# Refining a nanobody against UPF0301 protein CL436_04265, one variant at a time

## The sequences and the site

The target is UPF0301 protein CL436_04265, a bacterial protein. The binder is a nanobody, a single antibody domain that recognizes its target mainly through three loops, CDR1, CDR2 and CDR3.

Target: MKYSIKSLLLVAAPELADPNFFRAVLLMVEHNDDGALGLVLNRPMDISAADAVPEWADLLEPPGLVHSGGPVSEGTIVGLGSAPEGGHPCVTPLLGLLGLLDLHSDPGDAPGVTAVRLFAGYSGWSAGQLEVELAVGSWFVLEAQTSDVTTADPEGLWSTVLARQGGLLGQMATYPDDPSLN
Starting nanobody: QVQLQESGGGLVQAGGSLRLSCAASGQTSNIYLMGWFRQAPGKEREFVALILWDNDRTYYADSVQGRFTISRDNAETTVYLQMNSLKPEDTAVYYCAALAPSPDTPYILFVYWGQGTQVTVSS

In silico complex, binder last:
């Protein structure tokens, strides 16, 4: 049994109406006794990542936009990237070869790193807060695929993740954007 | 699957005490946490208390901190809510909840709910 949801997806239930998380899909970066940290995957901003970190421009995952990772510390940039086979010190593993990218590294020293995506801010939970939200049914906890993190279709990600589960969760993939229409 | 049965609700005078129990049955070996929620008439269901099954850490809503205590029985899969210094504002249906993986998808956590037990605190 797992007590941590690190490296899993946290997927907003259809009824979750908080504007910060409506239909959000998050990759959980940390979950321990002190709290949790996640990155919203499906909220691109109209901000070029190449303009923000020109040194990494050639390694950016298309279309090269900064994503909003969440409402906490919106001025902070968090990078994700895929390490080469065998790993690389500038990528702390999270999901297979994908992990937290040390943006202070020289890209020239990381020749096998690919699929870089940048996030402005993050989502945070204090101790016990995520557990309460899980118990109230605000979130689904699902297995992540690297293709979720590198999605080229952020608007469709929520539906895609739910649809591949099948069953009741798969049926929710067709849930209307406005819950009041149900 | 996990089934939850609450007991211990009833009518009590303000300042009094009640002890709620919630017995879990079924596939209980992998419970991550259990807790209590409550719903007053016309209000949304709100968090009261929870206990993590692995290390017995507890968390409480601000409105009950210092008055309510969640605990569990190590020999049985049962949680308790000791409610002291009860106020009319504590009047609600109290629901037990458990968070546990499904047998079919061990990476997916599901919330299981009890049927609820009424607590009424008269002035």
């Amino acid at each position: 049994m797992k007590y941590s949801i690190k490296s899993l997806l946290l997927v907003a239930a259809p009824e979750l109406a908080d504007p910060n998380f409506f239909r959000a899909v998050l990759l959980m970066v940390e979950h321990n006794d002190d709290g949790a940290l996640g990155l919203v995957l499906n909220r691109p901003m109209d901000i070029s990542a190449a303009d923000a970190v020109p040194e990494w421009a050639d390694l950016l995952e298309p279309p090269g936009l900064v994503h909003s990772g969440g409402p906490v510390s919106e001025g902070t940039i968090v990078g994700l990237g895929s390490a080469p086979e065998g790993g690389h010190p500038c990528v702390t593993p999270l999901l297979g070869l994908l992990g937290l990218l040390d943006l202070h590294s020289d890209p020239g020293d990381a020749p096998g790193v690919t699929a870089v995506r940048l996030f402005a801010g993050y989502s945070g939970w204090s101790a016990g807060q995520l557990e309460v939200e899980l118990a109230v049914g605000s979130w689904f906890v699902l297995e992540a695929q690297t293709s979720d993190v590198t999605t080229a279709d952020p608007e469709g990600l929520w539906s895609t993740v739910l649809a591949r589960q099948g069953g009741l969760l798969g049926q929710m993939a067709t849930y209307p954007d406005d819950p009041s229409l149900n | 699957q996990v089934q939850l049965q609450e007991s211990g609700g009833g009518l009590v005078q303000a300042g009094g005490s009640l002890r709620l129990s919630c017995a879990a049955s079924g596939q209980t070996s992998n419970i991550y946490l259990m807790g209590w929620f409550r719903q007053a008439p016309g209000k949304e269901r709100e968090f009261v208390a929870l206990i993590l099954w692995d290390n017995d850490r507890t968390y409480y809503a601000d409105s009950v901190q210092g008055r309510f205590t969640i605990s569990r029985d190590n020999a049985e899969t049962t949680v308790y809510l000791q409610m002291n210094s009860l106020k009319p504002e504590d009047t609600a249906v109290y629901y037990c909840a458990a968070l546990a993986p499904s047998p079919d998808t061990p990476y997916i956590l599901f919330v299981y709910w009890g049927q609820g037990t009424q607590v009424t605190v008269s002035s």

Numbering runs sequentially along each chain as shown, not by an antibody numbering scheme. The structures and the binding outcomes here are all computed, none has been measured, and any of them could be wrong.

In the starting model, CDR1 and CDR2 cover the target's N-terminal end and a nearby loop. Binder Y32 rests on target Y3, and its side chain hydrogen-bonds to that residue's backbone. Binder D54 also touches Y3, while R57 forms a salt bridge with target D33. Binder L33 and L50 lie on a target helix at E131 and V132, and Y59 covers A127 and G128. CDR3 continues along the target: L99 meets L134, V111 meets A135, and I108 and L109 reach the strand residues L142 and V141. Two framework residues, F37 and F47, add contacts with V132, A135 and V136.

Each variant below is compared with the reference, meaning the best design so far. The starting nanobody is the first reference.

## CDR1, CDR2 and the middle of CDR3

The first variant, Y32F/L50Y/R57N, came out far behind the reference in the prediction, so the start was kept. In the reference, Y32 bonded to the backbone of target Y3, L50 sat on E131 and V132, and R57 paired with D33. The model gave no reliable placement for the variant, so its new contacts cannot be read. One plausible cost is polar: phenylalanine lacks tyrosine's hydroxyl, and asparagine lacks the charge that arginine offered D33. The three mutations were not separated.

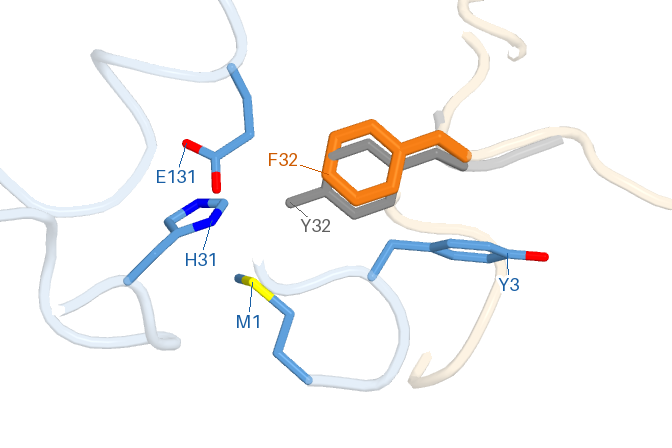
Y32F, with the old side chain in gray, the new one in orange and target residues M1, Y3, H31 and E131 in blue. In every panel, a dashed line is a polar contact in that particular model; a bond that most other predictions lack is treated as absent in the text.

V111Y was tried alone in CDR3, and the modelled interface deteriorated badly. The reference did not change. V111 is a modest side chain resting on target A135, and no dependable pose emerged with tyrosine there. Tyrosine's large, rigid ring may simply be hard to fit in that space.

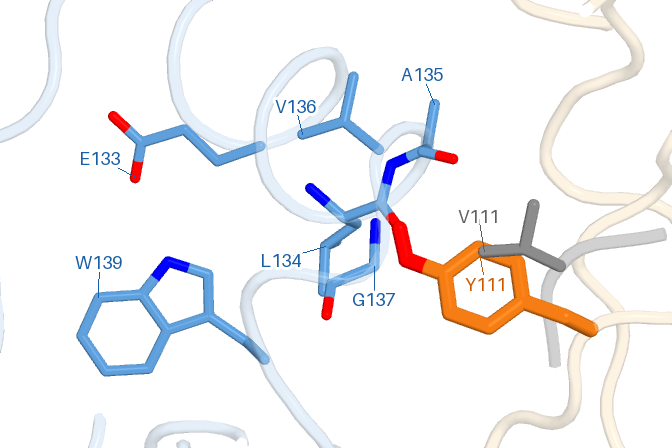
V111Y, with target residues L134, A135, V136 and G137 among those drawn.

Next came Y32R/D54E/P101I, which fell far behind in the prediction and was not carried forward. Y32 and D54 both touched target Y3 in the reference, whereas P101 had no lasting contact with the target. The model could not place this variant with confidence either. Arginine cannot offer Y3 an aromatic ring, which may be part of the loss, but the effect of each mutation remains unknown.

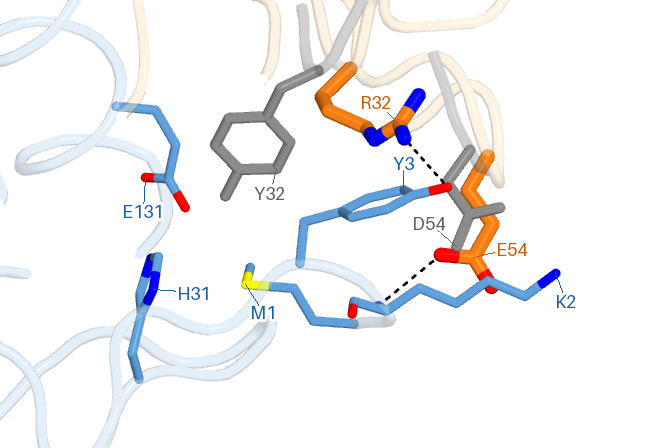
Y32R and D54E, with target residues M1, K2, Y3, H31 and E131.

N55Q, a single mutation in CDR2, came out behind, though not by as much, and the reference stood. N55 only grazed target D33. Glutamine carries the same amide group on a longer side chain, and that extra length may be awkward here. Without a trustworthy pose, the contacts cannot confirm it.

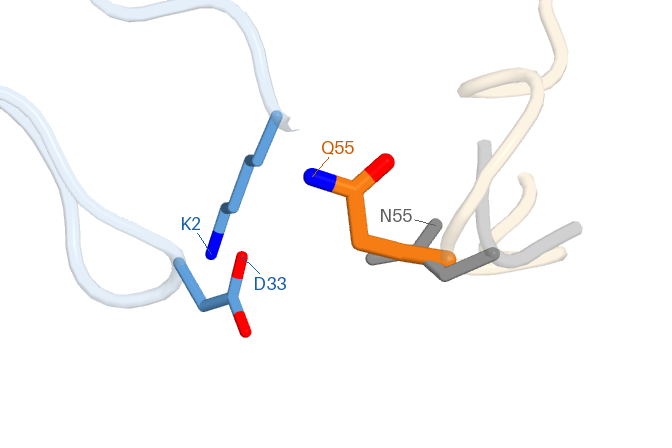
N55Q, with target residues K2 and D33.

## CDR3 beside L134 and A135

L99I also came out behind in the prediction, and the reference was retained. L99 packed on target L134. Isoleucine is just as greasy and has the same number of atoms, but it branches closer to the backbone. Since the new pose was unreliable, the most that can be inferred is that side-chain shape matters here, not only hydrophobicity.

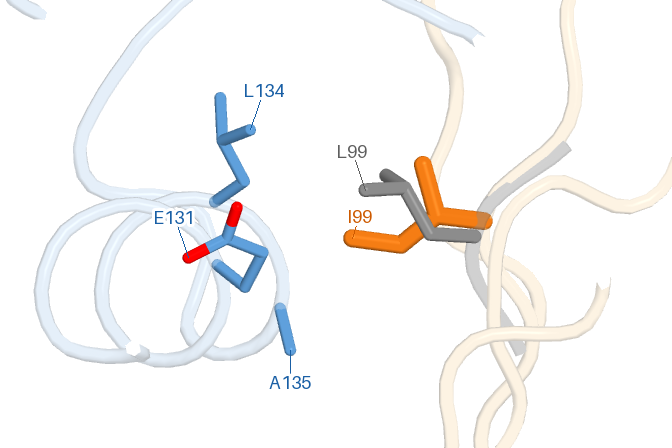
L99I, with target residues E131, L134 and A135.

V111P returned to the position beside A135, and this time the modelled interface improved. V111P became the new reference. Proline made only light contact with target L134, A135 and G137, so richer packing does not account for the gain. Proline does restrict the backbone, and a steadier loop is one possible explanation, but the contacts do not show it.

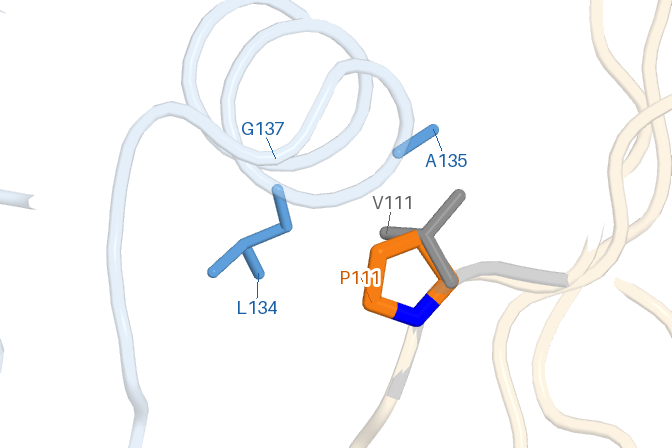
V111P, with target residues L134, A135 and G137.

## From the N-terminal end to the V141 strand

Y32K/D54T/N55L came out far behind the new reference and was dropped. In that reference, Y32 packed on target Y3 and E131. D54 lay against M1 and K2, its side chain hydrogen-bonded to the backbone of K2, and N55 again brushed D33. The variant's own pose was too uncertain to interpret. Threonine has no negative charge to set beside the positively charged K2, which may have contributed, but the three changes came as a group.

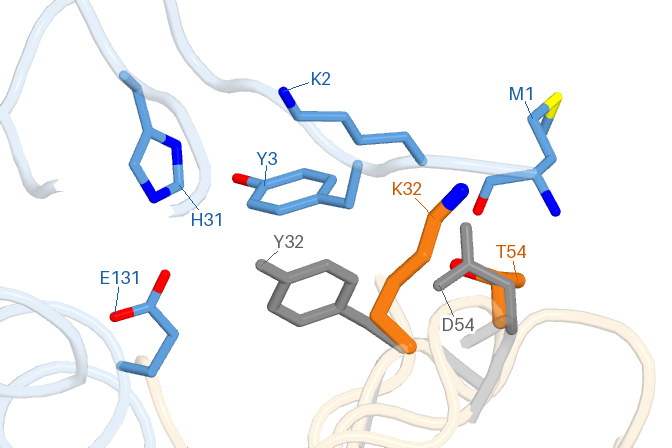
Y32K and D54T, with the variant laid onto the earlier design's pose and target residues M1, K2, Y3, H31 and E131 drawn.

P101R/P106G/Y107I, all in CDR3, came out ahead in the prediction and became the reference. R101 still had no stable partner on the target, just like the proline before it. G106 now lightly touched V141, L142 and Q165. The clearest change was at position 107, where tyrosine had only skimmed V141 and isoleucine packed on F140 and L169. That is a sensible match of nonpolar groups, but the gain belongs to the set of three and cannot be credited to I107 alone.

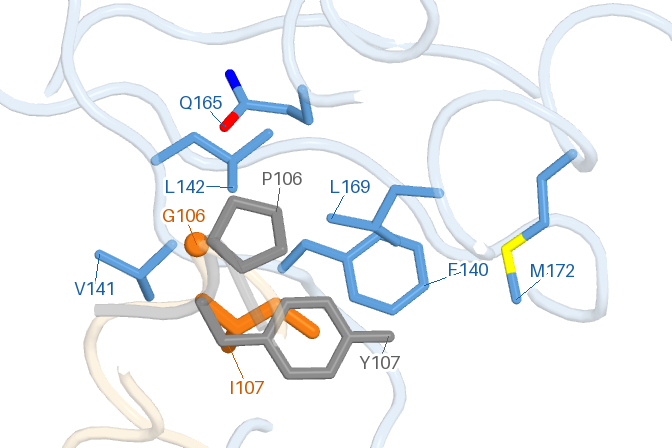
Y107I and P106G, with target residues F140, V141, L142, Q165, L169 and M172.

## Position 111 and the patch under Y59

P111Y tested tyrosine at position 111 once more, now in the improved design, and the modelled interface deteriorated sharply. The reference stayed. This time the pose could be read, and it looked busy: the tyrosine side chain hydrogen-bonded to the backbone of target L134 and G137 and packed on L134, A135 and G137. However, the binder shifted. F37 lost V132, Y59 lost a hydrogen bond to the backbone of D33, and I107 exchanged F140 for L8. L52 gained E131 and R101 gained Y3. The bulky ring may have bought its own contacts by disturbing others.

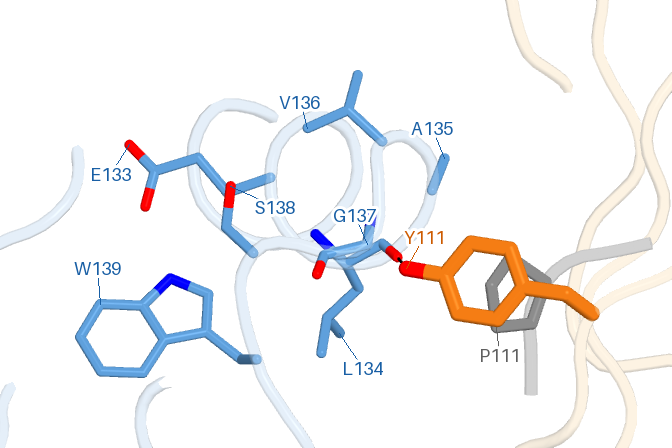
P111Y, with target residues L134, A135, V136 and G137 among those drawn.

I31M/L50I/Y59R came out behind, and none of its mutations was kept. M31 lost the slight touch that I31 had on target Y3, while I50 kept L50's contacts with E131 and V132. Y59 had covered A127 and G128 and bonded to the backbone of D33. R59 instead bonded to the backbone of A127 and packed only on G128. P111 also lost its contact with A135. Losing the broad aromatic surface at 59 may have hurt, although the grouping prevents a firm assignment.

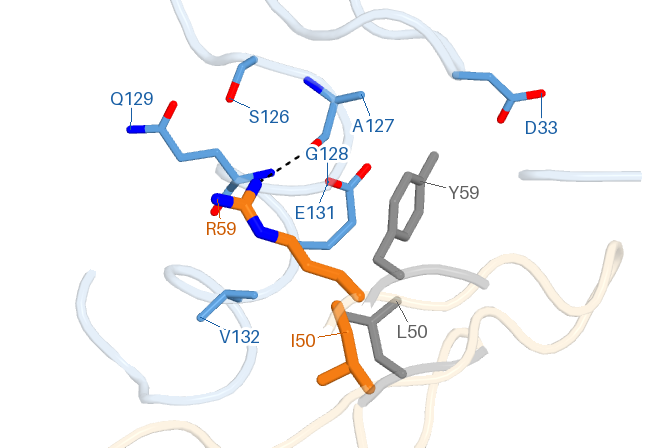
Y59R and L50I, with target residues D33, A127, G128, E131 and V132 among those drawn.

## Along the length of CDR3

L99P/I108P/P111L came out far behind in the prediction, leaving the reference in place. L99 had packed on target L134 and A135. I108 had touched L8, V141, L142 and E143, and its backbone was hydrogen-bonded to that of V141. The variant had no credible pose. Proline lacks the backbone N–H that other residues have, so it is a doubtful choice at 108, where the backbone itself was in use. The combination does not show how much that mattered.

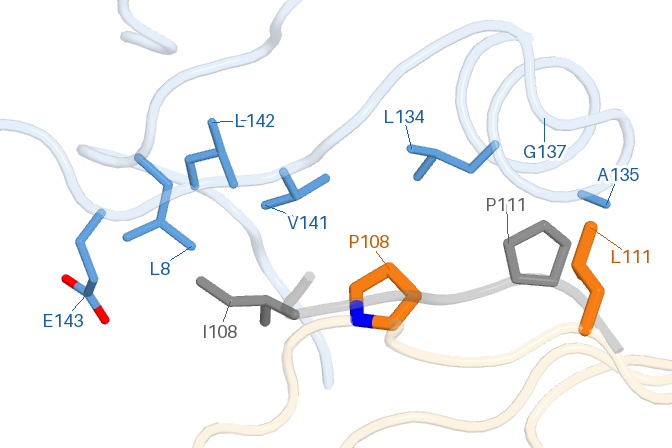
I108P and P111L, with target residues L8, L134, A135, V141, L142 and E143 among those drawn.

M34V/I107Y/P111R improved the modelled interface and became the reference. Position 34 had no lasting target contact before or after. Y107 left F140 and L169 and packed on L8, V141, L142 and E143, adding a hydrogen bond to E143 and a backbone hydrogen bond to Y3. The side chain of R111 hydrogen-bonded to the backbone of A135 and V136. As the pose shifted, L52 gained E131, R101 gained Y3 and L109 gained L134, while F37, Y59 and I108 each lost a contact. The new polar bonds are a reasonable explanation, but they arrived with three mutations at once.

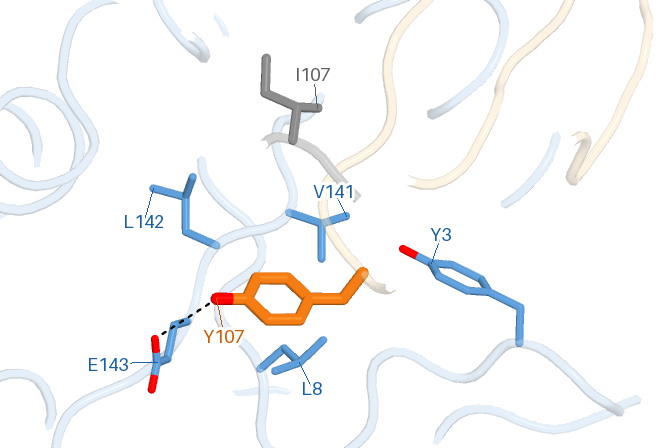
I107Y, with the old binder laid onto the new pose and target residues Y3, L8, V141, L142 and E143 drawn.

## Around Y3, D33 and G128

D54K/N55R/Y59S came out far behind, so the reference held. Some of its contacts look attractive: R55 formed a salt bridge with target D33 and packed on Y3, and the backbone of K54 hydrogen-bonded to Y3. But D54's side-chain bond to the backbone of K2 was gone, S59 barely reached G128 and V132, and the shifted pose cost L33, L99 and R101 contacts with E131, A135 and Y3. Placing a positive lysine near K2, where a negative aspartate had been, is one likely problem among the three changes.

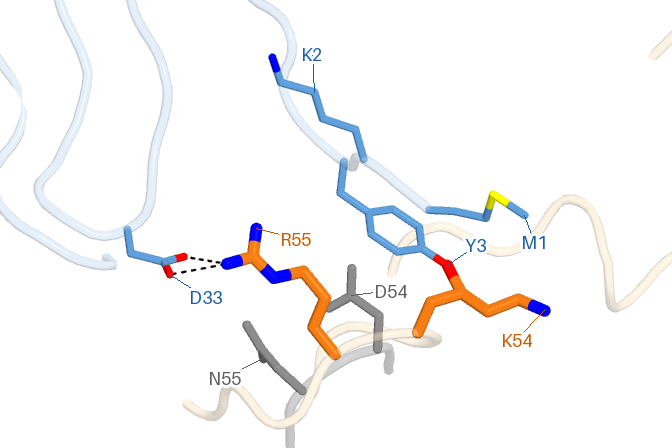
D54K and N55R, with target residues M1, K2, Y3 and D33.

Y59F, made alone, left the prediction essentially level with the reference, which was kept. Phenylalanine packed on target A127 and G128 just as tyrosine had. In this reference the tyrosine hydroxyl made no listed hydrogen bond, so its removal would be expected to cost little.

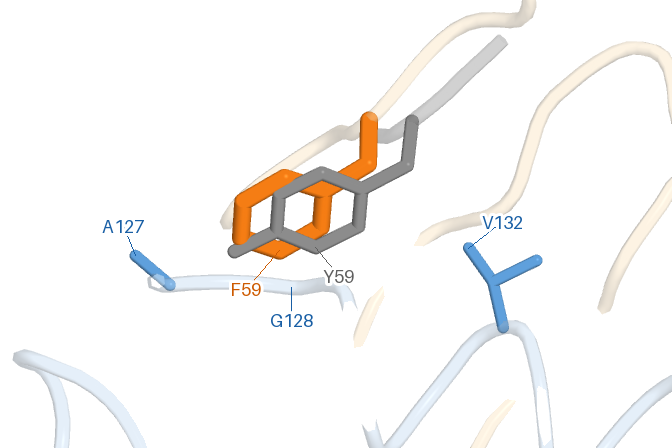
Y59F, with target residues A127, G128 and V132.

## CDR3 between Y3 and E143

R101M came out behind in the prediction, and R101 stayed. Methionine still packed on target Y3, so the direct contact survived. Elsewhere, the pose shifted: Y107 lost its backbone bond to Y3 and its hydrogen bond to E143, and L109 lost Y3. Methionine has no positive charge, and that may be why it could not stand in for arginine, though the contacts do not prove it.

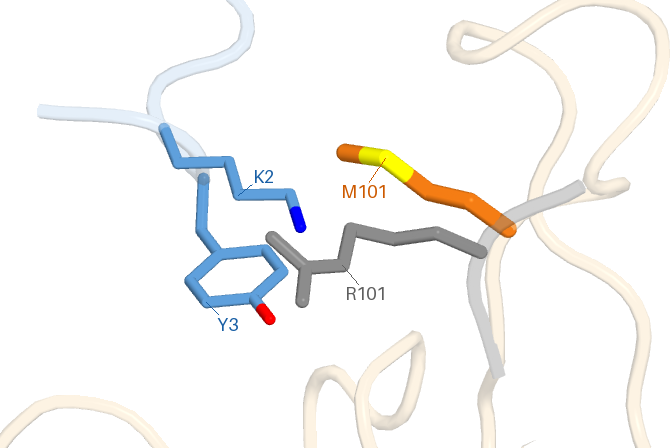
R101M, with target residues K2 and Y3.

D54S/Y107F/R111A came out far behind, and the reference was unchanged. S54 packed on target K2 and Y3 but lost D54's side-chain bond to the backbone of K2. F107, without a hydroxyl, moved to F140, L142 and L169 and gave up both hydrogen bonds made by Y107. A111 touched nothing steadily. I108 gained contacts with L8 and V141, yet L99 and L109 lost some of theirs. The shared theme is lost polar bonding, with no way to divide the blame.

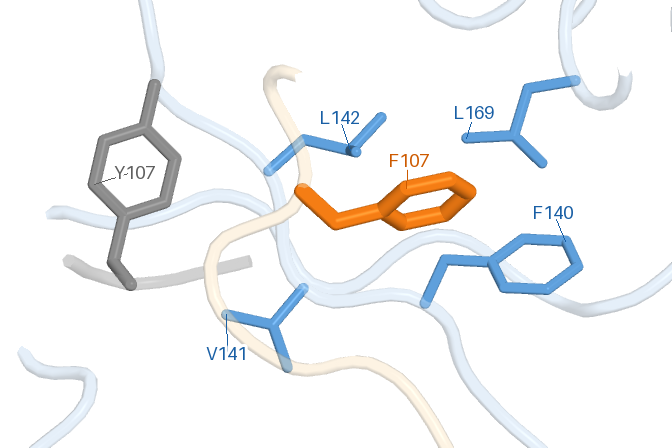
Y107F, with the old binder laid onto the new pose and target residues F140, V141, L142 and L169 drawn.

## The resulting design

The overall best is the M34V/I107Y/P111R variant, predicted to be far ahead of the starting nanobody. It differs from the start by M34V, P101R, P106G and V111R. Position 107 is tyrosine again, as it was at first, but with many more modelled contacts.

Final nanobody: QVQLQESGGGLVQAGGSLRLSCAASGQTSNIYLVGWFRQAPGKEREFVALILWDNDRTYYADSVQGRFTISRDNAETTVYLQMNSLKPEDTAVYYCAALARSPDTGYILFRYWGQGTQVTVSS

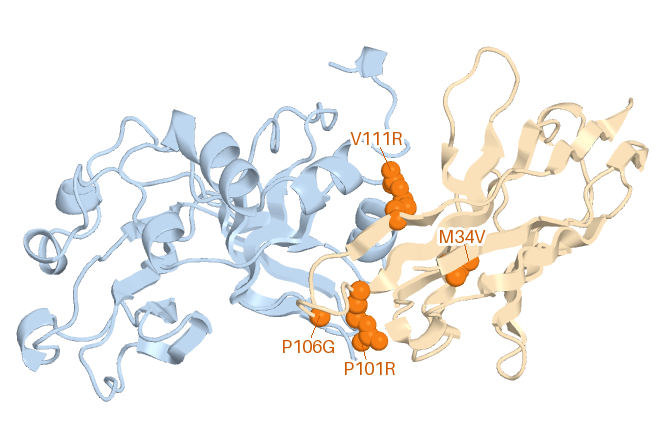
The whole final complex, with the target in pale blue, the binder in pale orange and the side chains that differ from the start as orange spheres.

## What this target wants from a binder

Near target M1, K2 and Y3, the predictions favor tyrosine at binder position 32 and aspartate at 54. Every replacement tried at either position came out far behind, but always alongside other mutations. At 55, asparagine beat glutamine in a direct test.

Over the helix from E131 to A135, they favor leucine at 99, where isoleucine alone was worse. Leucine at 50 is a more tentative choice, since its replacements were tested only in groups. Position 59 wants an aromatic ring over A127 and G128: phenylalanine matched tyrosine, while arginine and serine appeared only in losing groups.

In CDR3, arginine at 101 is favored over methionine. Tyrosine at 107 and arginine at 111 suit the final pose, where they supply hydrogen bonds, but their separate contributions are unknown. So are those of G106 and V34.

The clearest thing to avoid is tyrosine at 111, which failed alone in two different references. Proline at 99 or 108 and a positive charge at 54 also look unwise, though less certainly. Finally, a new contact is worth having only if the rest of the interface holds: several variants gained bonds and still came out behind in the prediction.